# Varying a nanobody against a Tylenchina globin domain

The target was a GLOBIN domain-containing protein from Tylenchina.

Target sequence: MSIFKKLRKPGKESTKAKVPSPEPSLKQLDARMGLQSYRDFYSLKNYWKAVDRKKSEAAYLFFLSYLKQNPDNVKLYPKLKNVDINKISQDTADPGFETMAANYLKLFDDVITAVEETPADCSDACSRLIAVGKIHRAKVSGITATQFQDMEKPFIDTISEILQDRFNDKAENLFRKFFQFCLKYLIEGLNS

Starting nanobody, numbered sequentially rather than by an antibody scheme: EVQLVESGGGLVQPGGSLRLSCAASGFFIELFYVYWVRQAPGKGLEWVSEIRGFLGETKYPDSVKGRFTISRDNAKNTLYLQMNSLRPEDTAVYYCAKRRHGSGPGGFDYRGQGTLVTVSS

Predicted complex (target, then binder):
Amino acid sequence: MSIFKKLRKPGKESTKAKVPSPEPSLKQLDARMGLQSYRDFYSLKNYWKAVDRKKSEAAYLFFLSYLKQNPDNVKLYPKLKNVDINKISQDTADPGFETMAANYLKLFDDVITAVEETPADCSDACSRLIAVGKIHRAKVSGITATQFQDMEKPFIDTISEILQDRFNDKAENLFRKFFQFCLKYLIEGLNS
Amino acid sequence: EVQLVESGGGLVQPGGSLRLSCAASGFFIELFYVYWVRQAPGKGLEWVSEIRGFLGETKYPDSVKGRFTISRDNAKNTLYLQMNSLRPEDTAVYYCAKRRHGSGPGGFDYRGQGTLVTVSS
Repeated sequence: MSIFKKLRKPGKESTKAKVPSPEPSLKQLDARMGLQSYRDFYSLKNYWKAVDRKKSEAAYLFFLSYLKQNPDNVKLYPKLKNVDINKISQDTADPGFETMAANYLKLFDDVITAVEETPADCSDACSRLIAVGKIHRAKVSGITATQFQDMEKPFIDTISEILQDRFNDKAENLFRKFFQFCLKYLIEGLNS
Repeated sequence: EVQLVESGGGLVQPGGSLRLSCAASGFFIELFYVYWVRQAPGKGLEWVSEIRGFLGETKYPDSVKGRFTISRDNAKNTLYLQMNSLRPEDTAVYYCAKRRHGSGPGGFDYRGQGTLVTVSS
């Protein structure tokens, strides 16, 4: 049991929101997503809204976490060849770092948006991910599936930090399944 | 493996000051919420400070606000608690802590062994 669950809050106010919707139960979700139902995707999307409201913070946190947890990966990316990740902070910026951070967060957002537009057929989401994989093969010398696989822990860590008390076993399960969907098609693009 | 090691506790007179340190390994303190909590003799755990990972925002309960300051040195991966104007009721074992995300089996927050602060004449 977490000792933090037995303590007073650290002065941060947690806002509860319950938004029941009958519409999600009528939609079909493409099985390629790996989620049980459209209702699960709808829950994922609602969690993601909180991340998107803090998208600049989320982008920085995700990509900085990725690079710090996987420092050998830095040298593979042309945009980062002159970057010292130990000097990246909330008060300083590097254009290459900022561009890549924003692009990865935008990719995840674009995938969620594409799935919501056509939940029963996620072909557009898959094609977007495959295209990104192909670009990485073409432009990132030495990249393998490992570099994409290394993004899962930073991705989940970022979601957890943004959501705070809202991050629970359900949210983690949904975002890990979502990441695995993205990973599959990124790797397909990388190998094509 | 996450490890947290507190130090800097000791005996101090009322009105005095102490600075606690927490050496962290296995994670980067600049990326996660980290906390100081304390346990007075015979009582439960009480939060005394928090620092938000990337943004660095700090929060304190009214009982220590204005007297305690949380800070960190990201290069040393070390968290600090500066305690000023200490009172006998601040006597406690102080821990630094990191929330375990994921709430999976065996979910518990990481913390160190603690460091004792005694405020007494």

Every structure and binding outcome below was predicted, and none was measured.

## Trial 1: F32->Y + G102->D

Upon F32->Y + G102->D in the binder, the modelled complex formed about as readily. In CDR1, tyrosine kept phenylalanine's packing against target D157 and E161 and added a hydrogen bond to D157. In CDR3, aspartate, like glycine, only grazed the target. The starting sequence remained the working design.

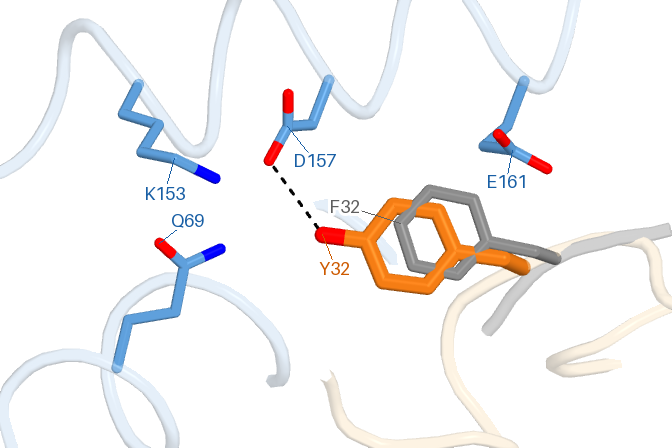
F32->Y, with the old side chain gray, the new one orange, and target Q69, K153, D157 and E161 blue. Here and below, any dashes link polar atoms that lie close in one sampled model; the discussion ignores those that don't recur across predictions.

## Trial 2: F54->V

With F54->V, predicted binding held steady. This CDR2 phenylalanine had rested against target Y60, L64, S89 and Q90, whereas valine met Y60 and L61. A smaller hydrophobic group apparently sufficed, but the mutation was not kept.

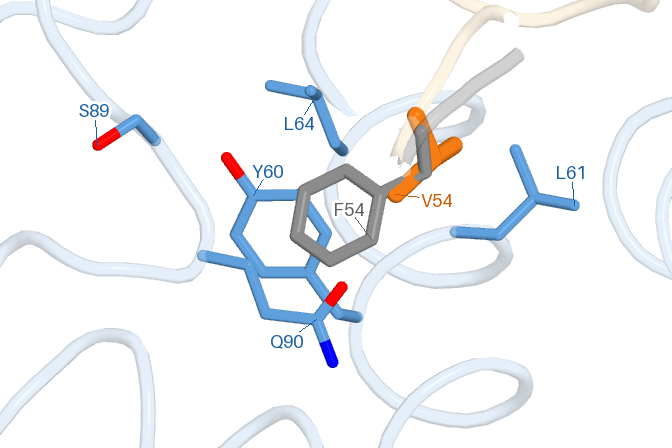
F54->V beside target Y60, L61, L64, S89 and Q90.

## Trial 3: F28->V + G107->Y

F28->V + G107->Y was predicted to reduce affinity and was dropped. F28 in CDR1 had packed against target K68 and Q69, while G107 in CDR3 had shared a backbone hydrogen bond with target S2. The variant could not be placed reliably, so its contacts were unknown, and either mutation could have been responsible.

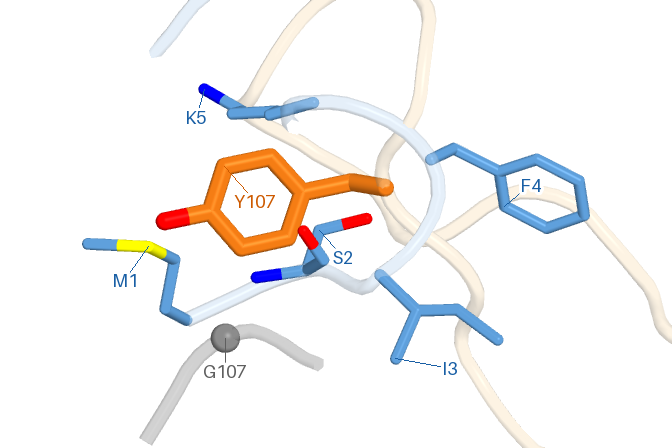
G107->Y, overlaid on the earlier design's pose, near target M1 through K5.

## Trial 4: S103->L + D109->W

The S103->L + D109->W variant's affinity was estimated to be close to that of the working design, which stayed in place. In CDR3, S103 had brushed target F167 and D169, while D109 had hydrogen-bonded to target S2 and touched I3 and F4. The binder shifted, and neither replacement found a lasting partner, suggesting that those contacts were dispensable.

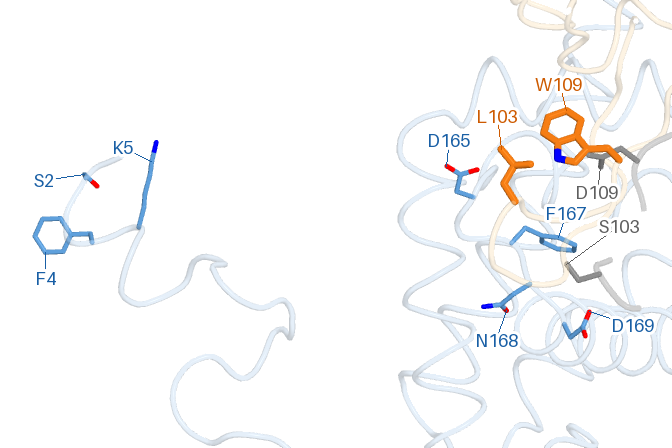
S103->L + D109->W with target residues including S2, F4, F167 and D169.

## Trial 5: L55->R + H101->S

A binder carrying L55->R + H101->S was expected to gain affinity, and it became the working design. In CDR2, L55 had leaned on target E57 and hydrogen-bonded through its backbone to target Q90; arginine both packed against Q90 and hydrogen-bonded to it. In CDR3, serine gave up histidine's hydrogen bond to target D157 and its packing against S160 and F167.

Binder F54 also exchanged target L64 for E57, and binder R99 reached target Q164. The long, polar arginine may have suited the Q90 loop, but neither mutation was tested alone.

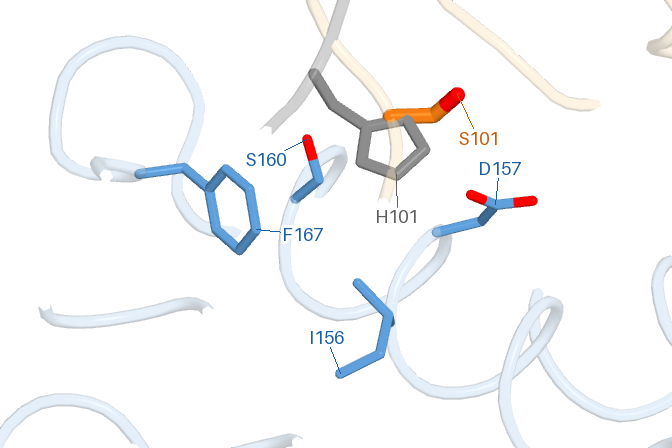
H101->S beside target I156, D157, S160 and F167.

## Trial 6: S101->H + D109->N

Upon S101->H + D109->N, the complex was predicted to form more readily, and both CDR3 mutations were carried forward. The restored histidine again lay against target S160 and F167, which its ring could plausibly cover better than serine. Asparagine lost aspartate's contact with target F4, as did binder framework residue V37, and the pose moved. The gain could have come from the ring, the removal of a negative charge, or both.

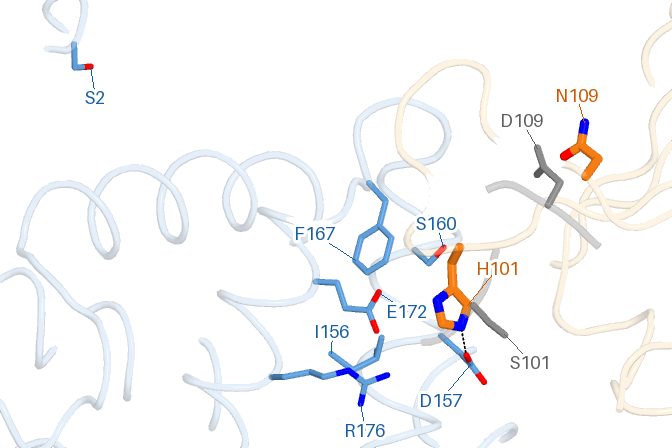
S101->H + D109->N with target residues including S2, D157, S160 and F167.

## Trial 7: F54->V + R99->K

With F54->V + R99->K, computed binding deteriorated, and the pair was discarded. In a shifted pose, binder position 54 moved from target E57, Y60 and Q90 to Y60, L61 and L64. In CDR3, lysine preserved arginine's salt bridge to target D165, but lost its packing against Q164 and its hydrogen bonds to the backbone of Q164 and F167.

Lysine cannot donate hydrogen bonds across as broad a front as arginine. Valine's neutrality in trial 2 also cast suspicion on lysine, although the background had since changed.

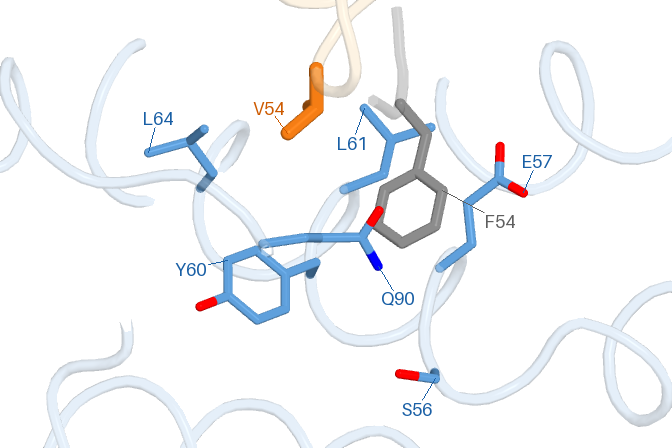
F54->V among target S56, E57, Y60, L61, L64 and Q90.

## Trial 8: L31->F

L31->F was predicted to reduce affinity sharply and was rejected. This CDR1 leucine had fitted against L64 and S65 on a target helix, and the variant yielded no trustworthy pose. The larger, rigid ring may have been too bulky for that spot.

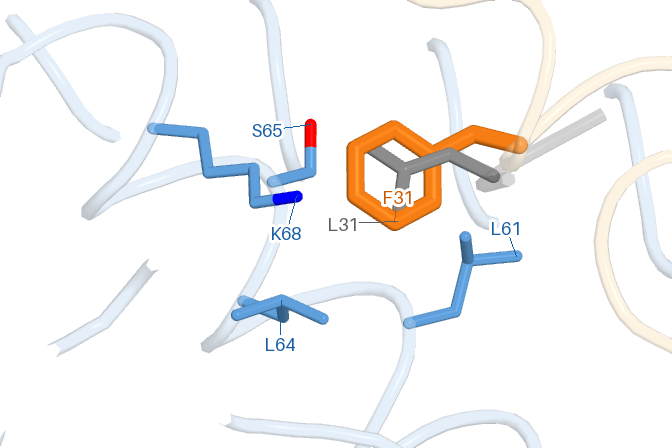
L31->F beside target L61, L64, S65 and K68.

## Trial 9: G53->P

The G53->P variant's affinity was estimated to exceed that of the working design, which it replaced. Glycine in CDR2 had scarcely reached target Q90, whereas proline packed against target L61. The pose adjusted, and binder Y33 gained packing against target E161. Proline probably helped by covering a hydrophobic side chain, and perhaps by stiffening the loop.

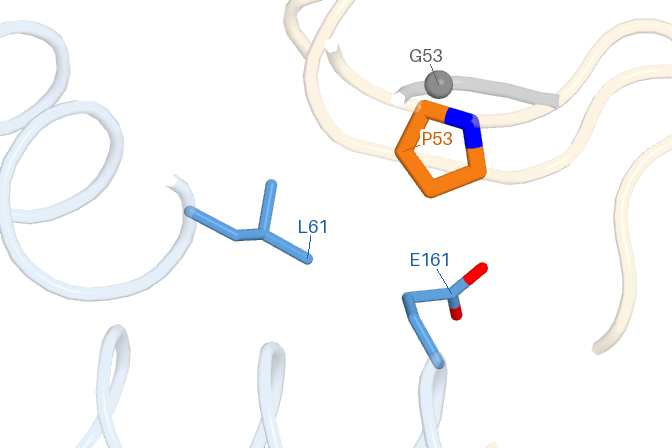
G53->P with target L61 and E161.

## Trial 10: R99->Y

A binder carrying R99->Y was expected to lose affinity, so arginine stayed. R99 had lain against target Q164, but tyrosine only skimmed target D165. As the binder moved, its Y33 lost packing against target E161 and its Y35 lost a hydrogen bond to Q164. New contacts from binder H101 to those two residues apparently did not compensate. A flexible cation seemed better suited than a neutral ring to this acidic loop.

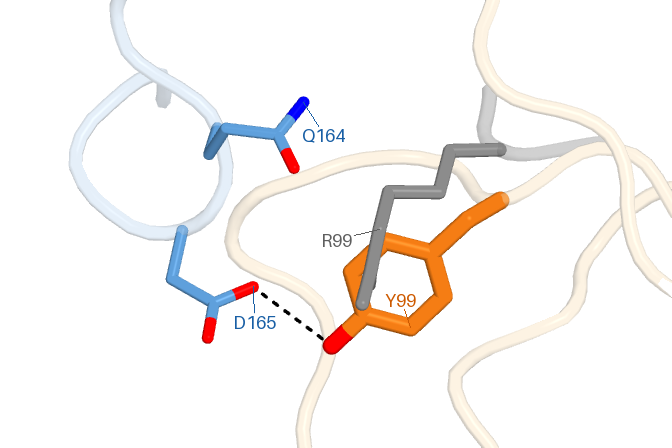
R99->Y beside target Q164 and D165.

## Trial 11: F54->I + H101->R

Upon F54->I + H101->R, the modelled complex formed about as readily, and the working design was unchanged. Isoleucine traded target Y60, S89 and Q90 for L61 and L64. Arginine kept histidine's packing against target S160 and F167, lost the hydrogen bond to S160, and formed salt bridges with D157 and E172.

It also approached the positively charged target K153 and R176, while binder Y33 lost packing against target E161. Attraction and repulsion may have cancelled, though the two mutations' effects could not be separated.

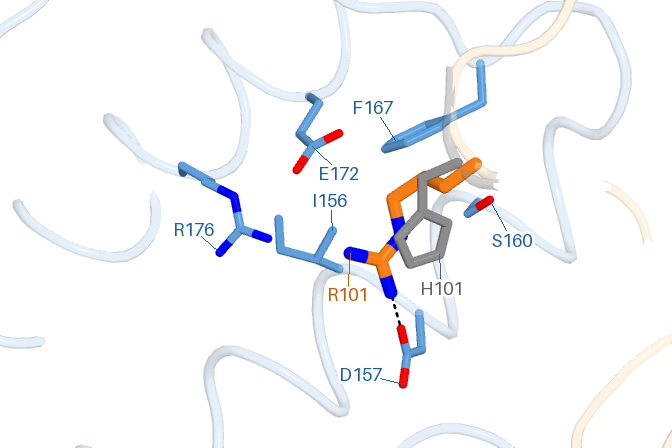
H101->R among target I156, D157, S160, F167, E172 and R176.

## Trial 12: G102->S

With G102->S, predicted binding stayed level, and glycine was retained. This CDR3 residue had lightly touched target F167, N168 and D169. Despite a change in pose, serine made similarly faint contact with target D169 and E172, consistent with a peripheral position.

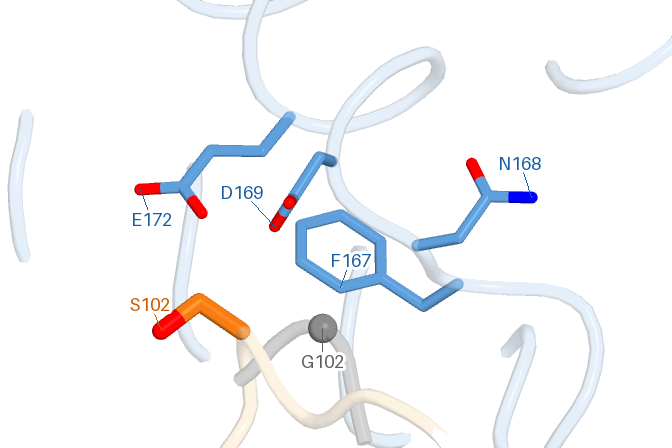
G102->S near target F167, N168, D169 and E172.

## Trial 13: F28->E

F28->E was predicted to weaken affinity greatly and was set aside. Phenylalanine had spanned target K68 and Q69; glutamate touched only K68 and formed no salt bridge despite its opposite charge. The pose shifted, bringing binder H101 against target I156. The K68 and Q69 side chains apparently served better as a surface for a ring than as partners for an acid.

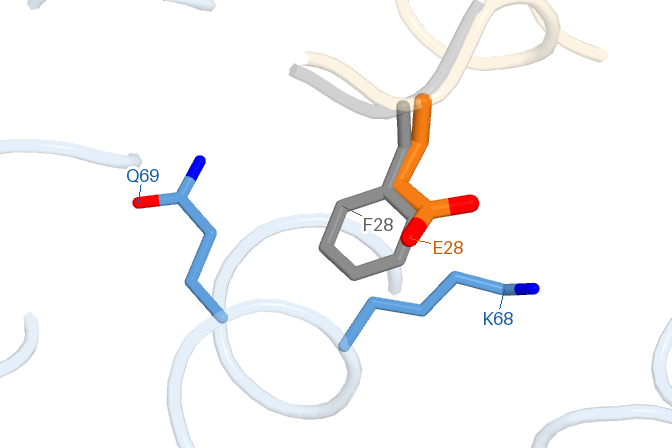
F28->E beside target K68 and Q69.

## Trial 14: F32->N

The F32->N variant's affinity was estimated to be lower than that of the working design, so phenylalanine stayed. Asparagine kept contact with target E161 but not D157, and in the altered pose binder Y35 lost its hydrogen bond to target Q164. Together with the tolerance of tyrosine in trial 1, this suggested that the acidic patch favored a broad ring over a small polar group.

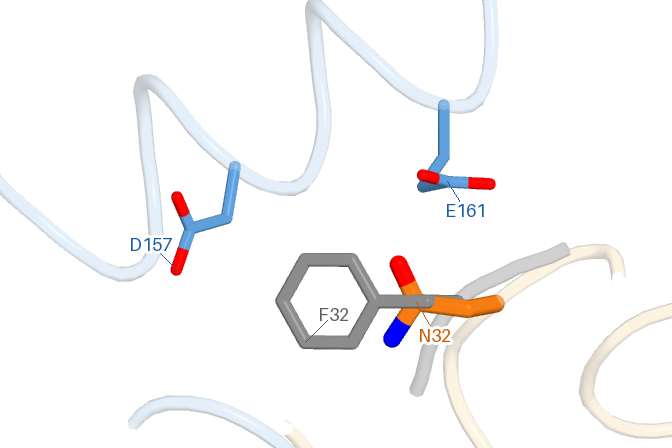
F32->N beside target D157 and E161.

## Trial 15: F54->V

A binder carrying F54->V was expected to gain affinity, and it became the working design. Valine kept contact with target Y60 and exchanged loop residues S89 and Q90 for the hydrophobic L64 on the target helix. The same mutation had been neutral in trial 2. The binder's neighboring P53 may have positioned valine more favorably, although other residues had also changed.

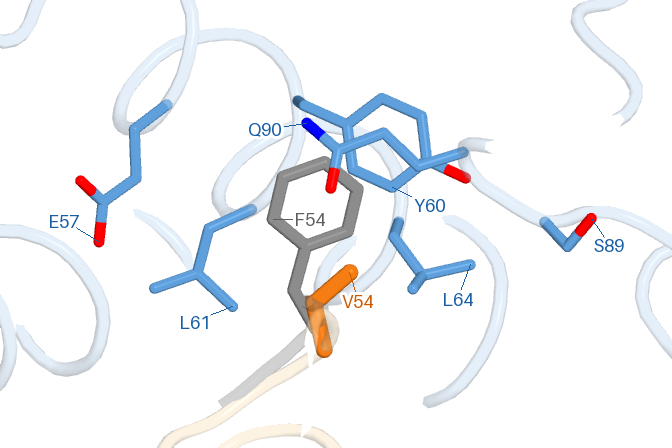
F54->V among target E57, Y60, L61, L64, S89 and Q90.

## Trial 16: F28->K + R99->T

Upon F28->K + R99->T, the complex was predicted to form far less readily, and neither mutation was kept. Binder F28 had covered target K68 and Q69, while binder R99 had engaged target Q164 and formed a salt bridge with D165. No dependable pose emerged. Lysine may have repelled K68, and threonine lacked arginine's reach and charge, but their shares of the loss were unknown.

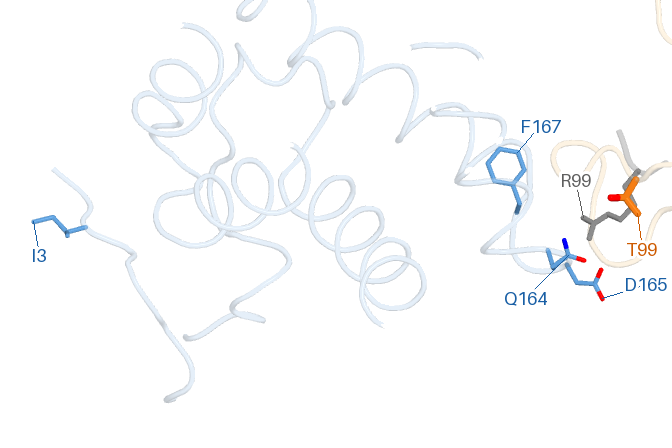
R99->T with target I3, Q164, D165 and F167.

## The final design and the target's preferences

The best design came from trial 15. It carried G53->P + F54->V + L55->R + D109->N and ranked far above the start in predicted binding, with a confidently modelled interface.

Final sequence: EVQLVESGGGLVQPGGSLRLSCAASGFFIELFYVYWVRQAPGKGLEWVSEIRPVRGETKYPDSVKGRFTISRDNAKNTLYLQMNSLRPEDTAVYYCAKRRHGSGPGGFNYRGQGTLVTVSS

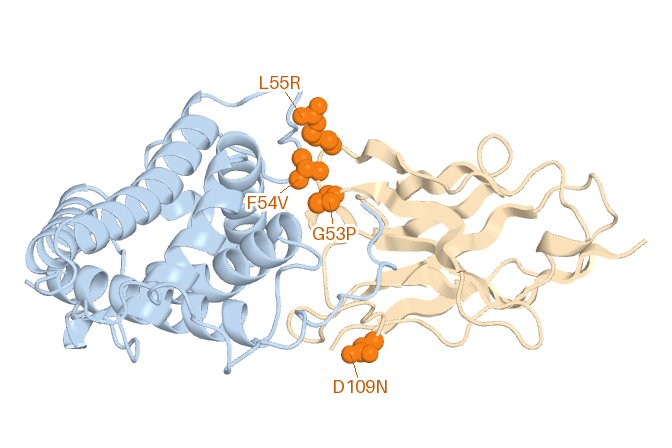
The final complex, with the target pale blue, the binder pale orange, and side chains differing from the start as orange spheres.

In the binder's CDR1, the predictions favored an aromatic ring at 28 against target K68 and Q69, leucine at 31 against L61, L64 and S65, and another ring at 32 over D157 and E161. In CDR2, they favored compact hydrophobic residues, with P53 on target L61 and, in that setting, V54 on Y60 and L64. In CDR3, they favored R99 at target Q164 and D165.

Binder R55 at target Q90, binder H101 at target S160 and F167, and binder N109 were supported only by paired mutations. Four untested binder residues supplied further polar contacts: E30 and R52 formed salt bridges with target K68 and E57, while Y33 and Y35 hydrogen-bonded to target E161 and Q164.

The predictions argued against a charge at binder position 28, phenylalanine at 31, a small polar residue at 32, and replacing arginine at 99.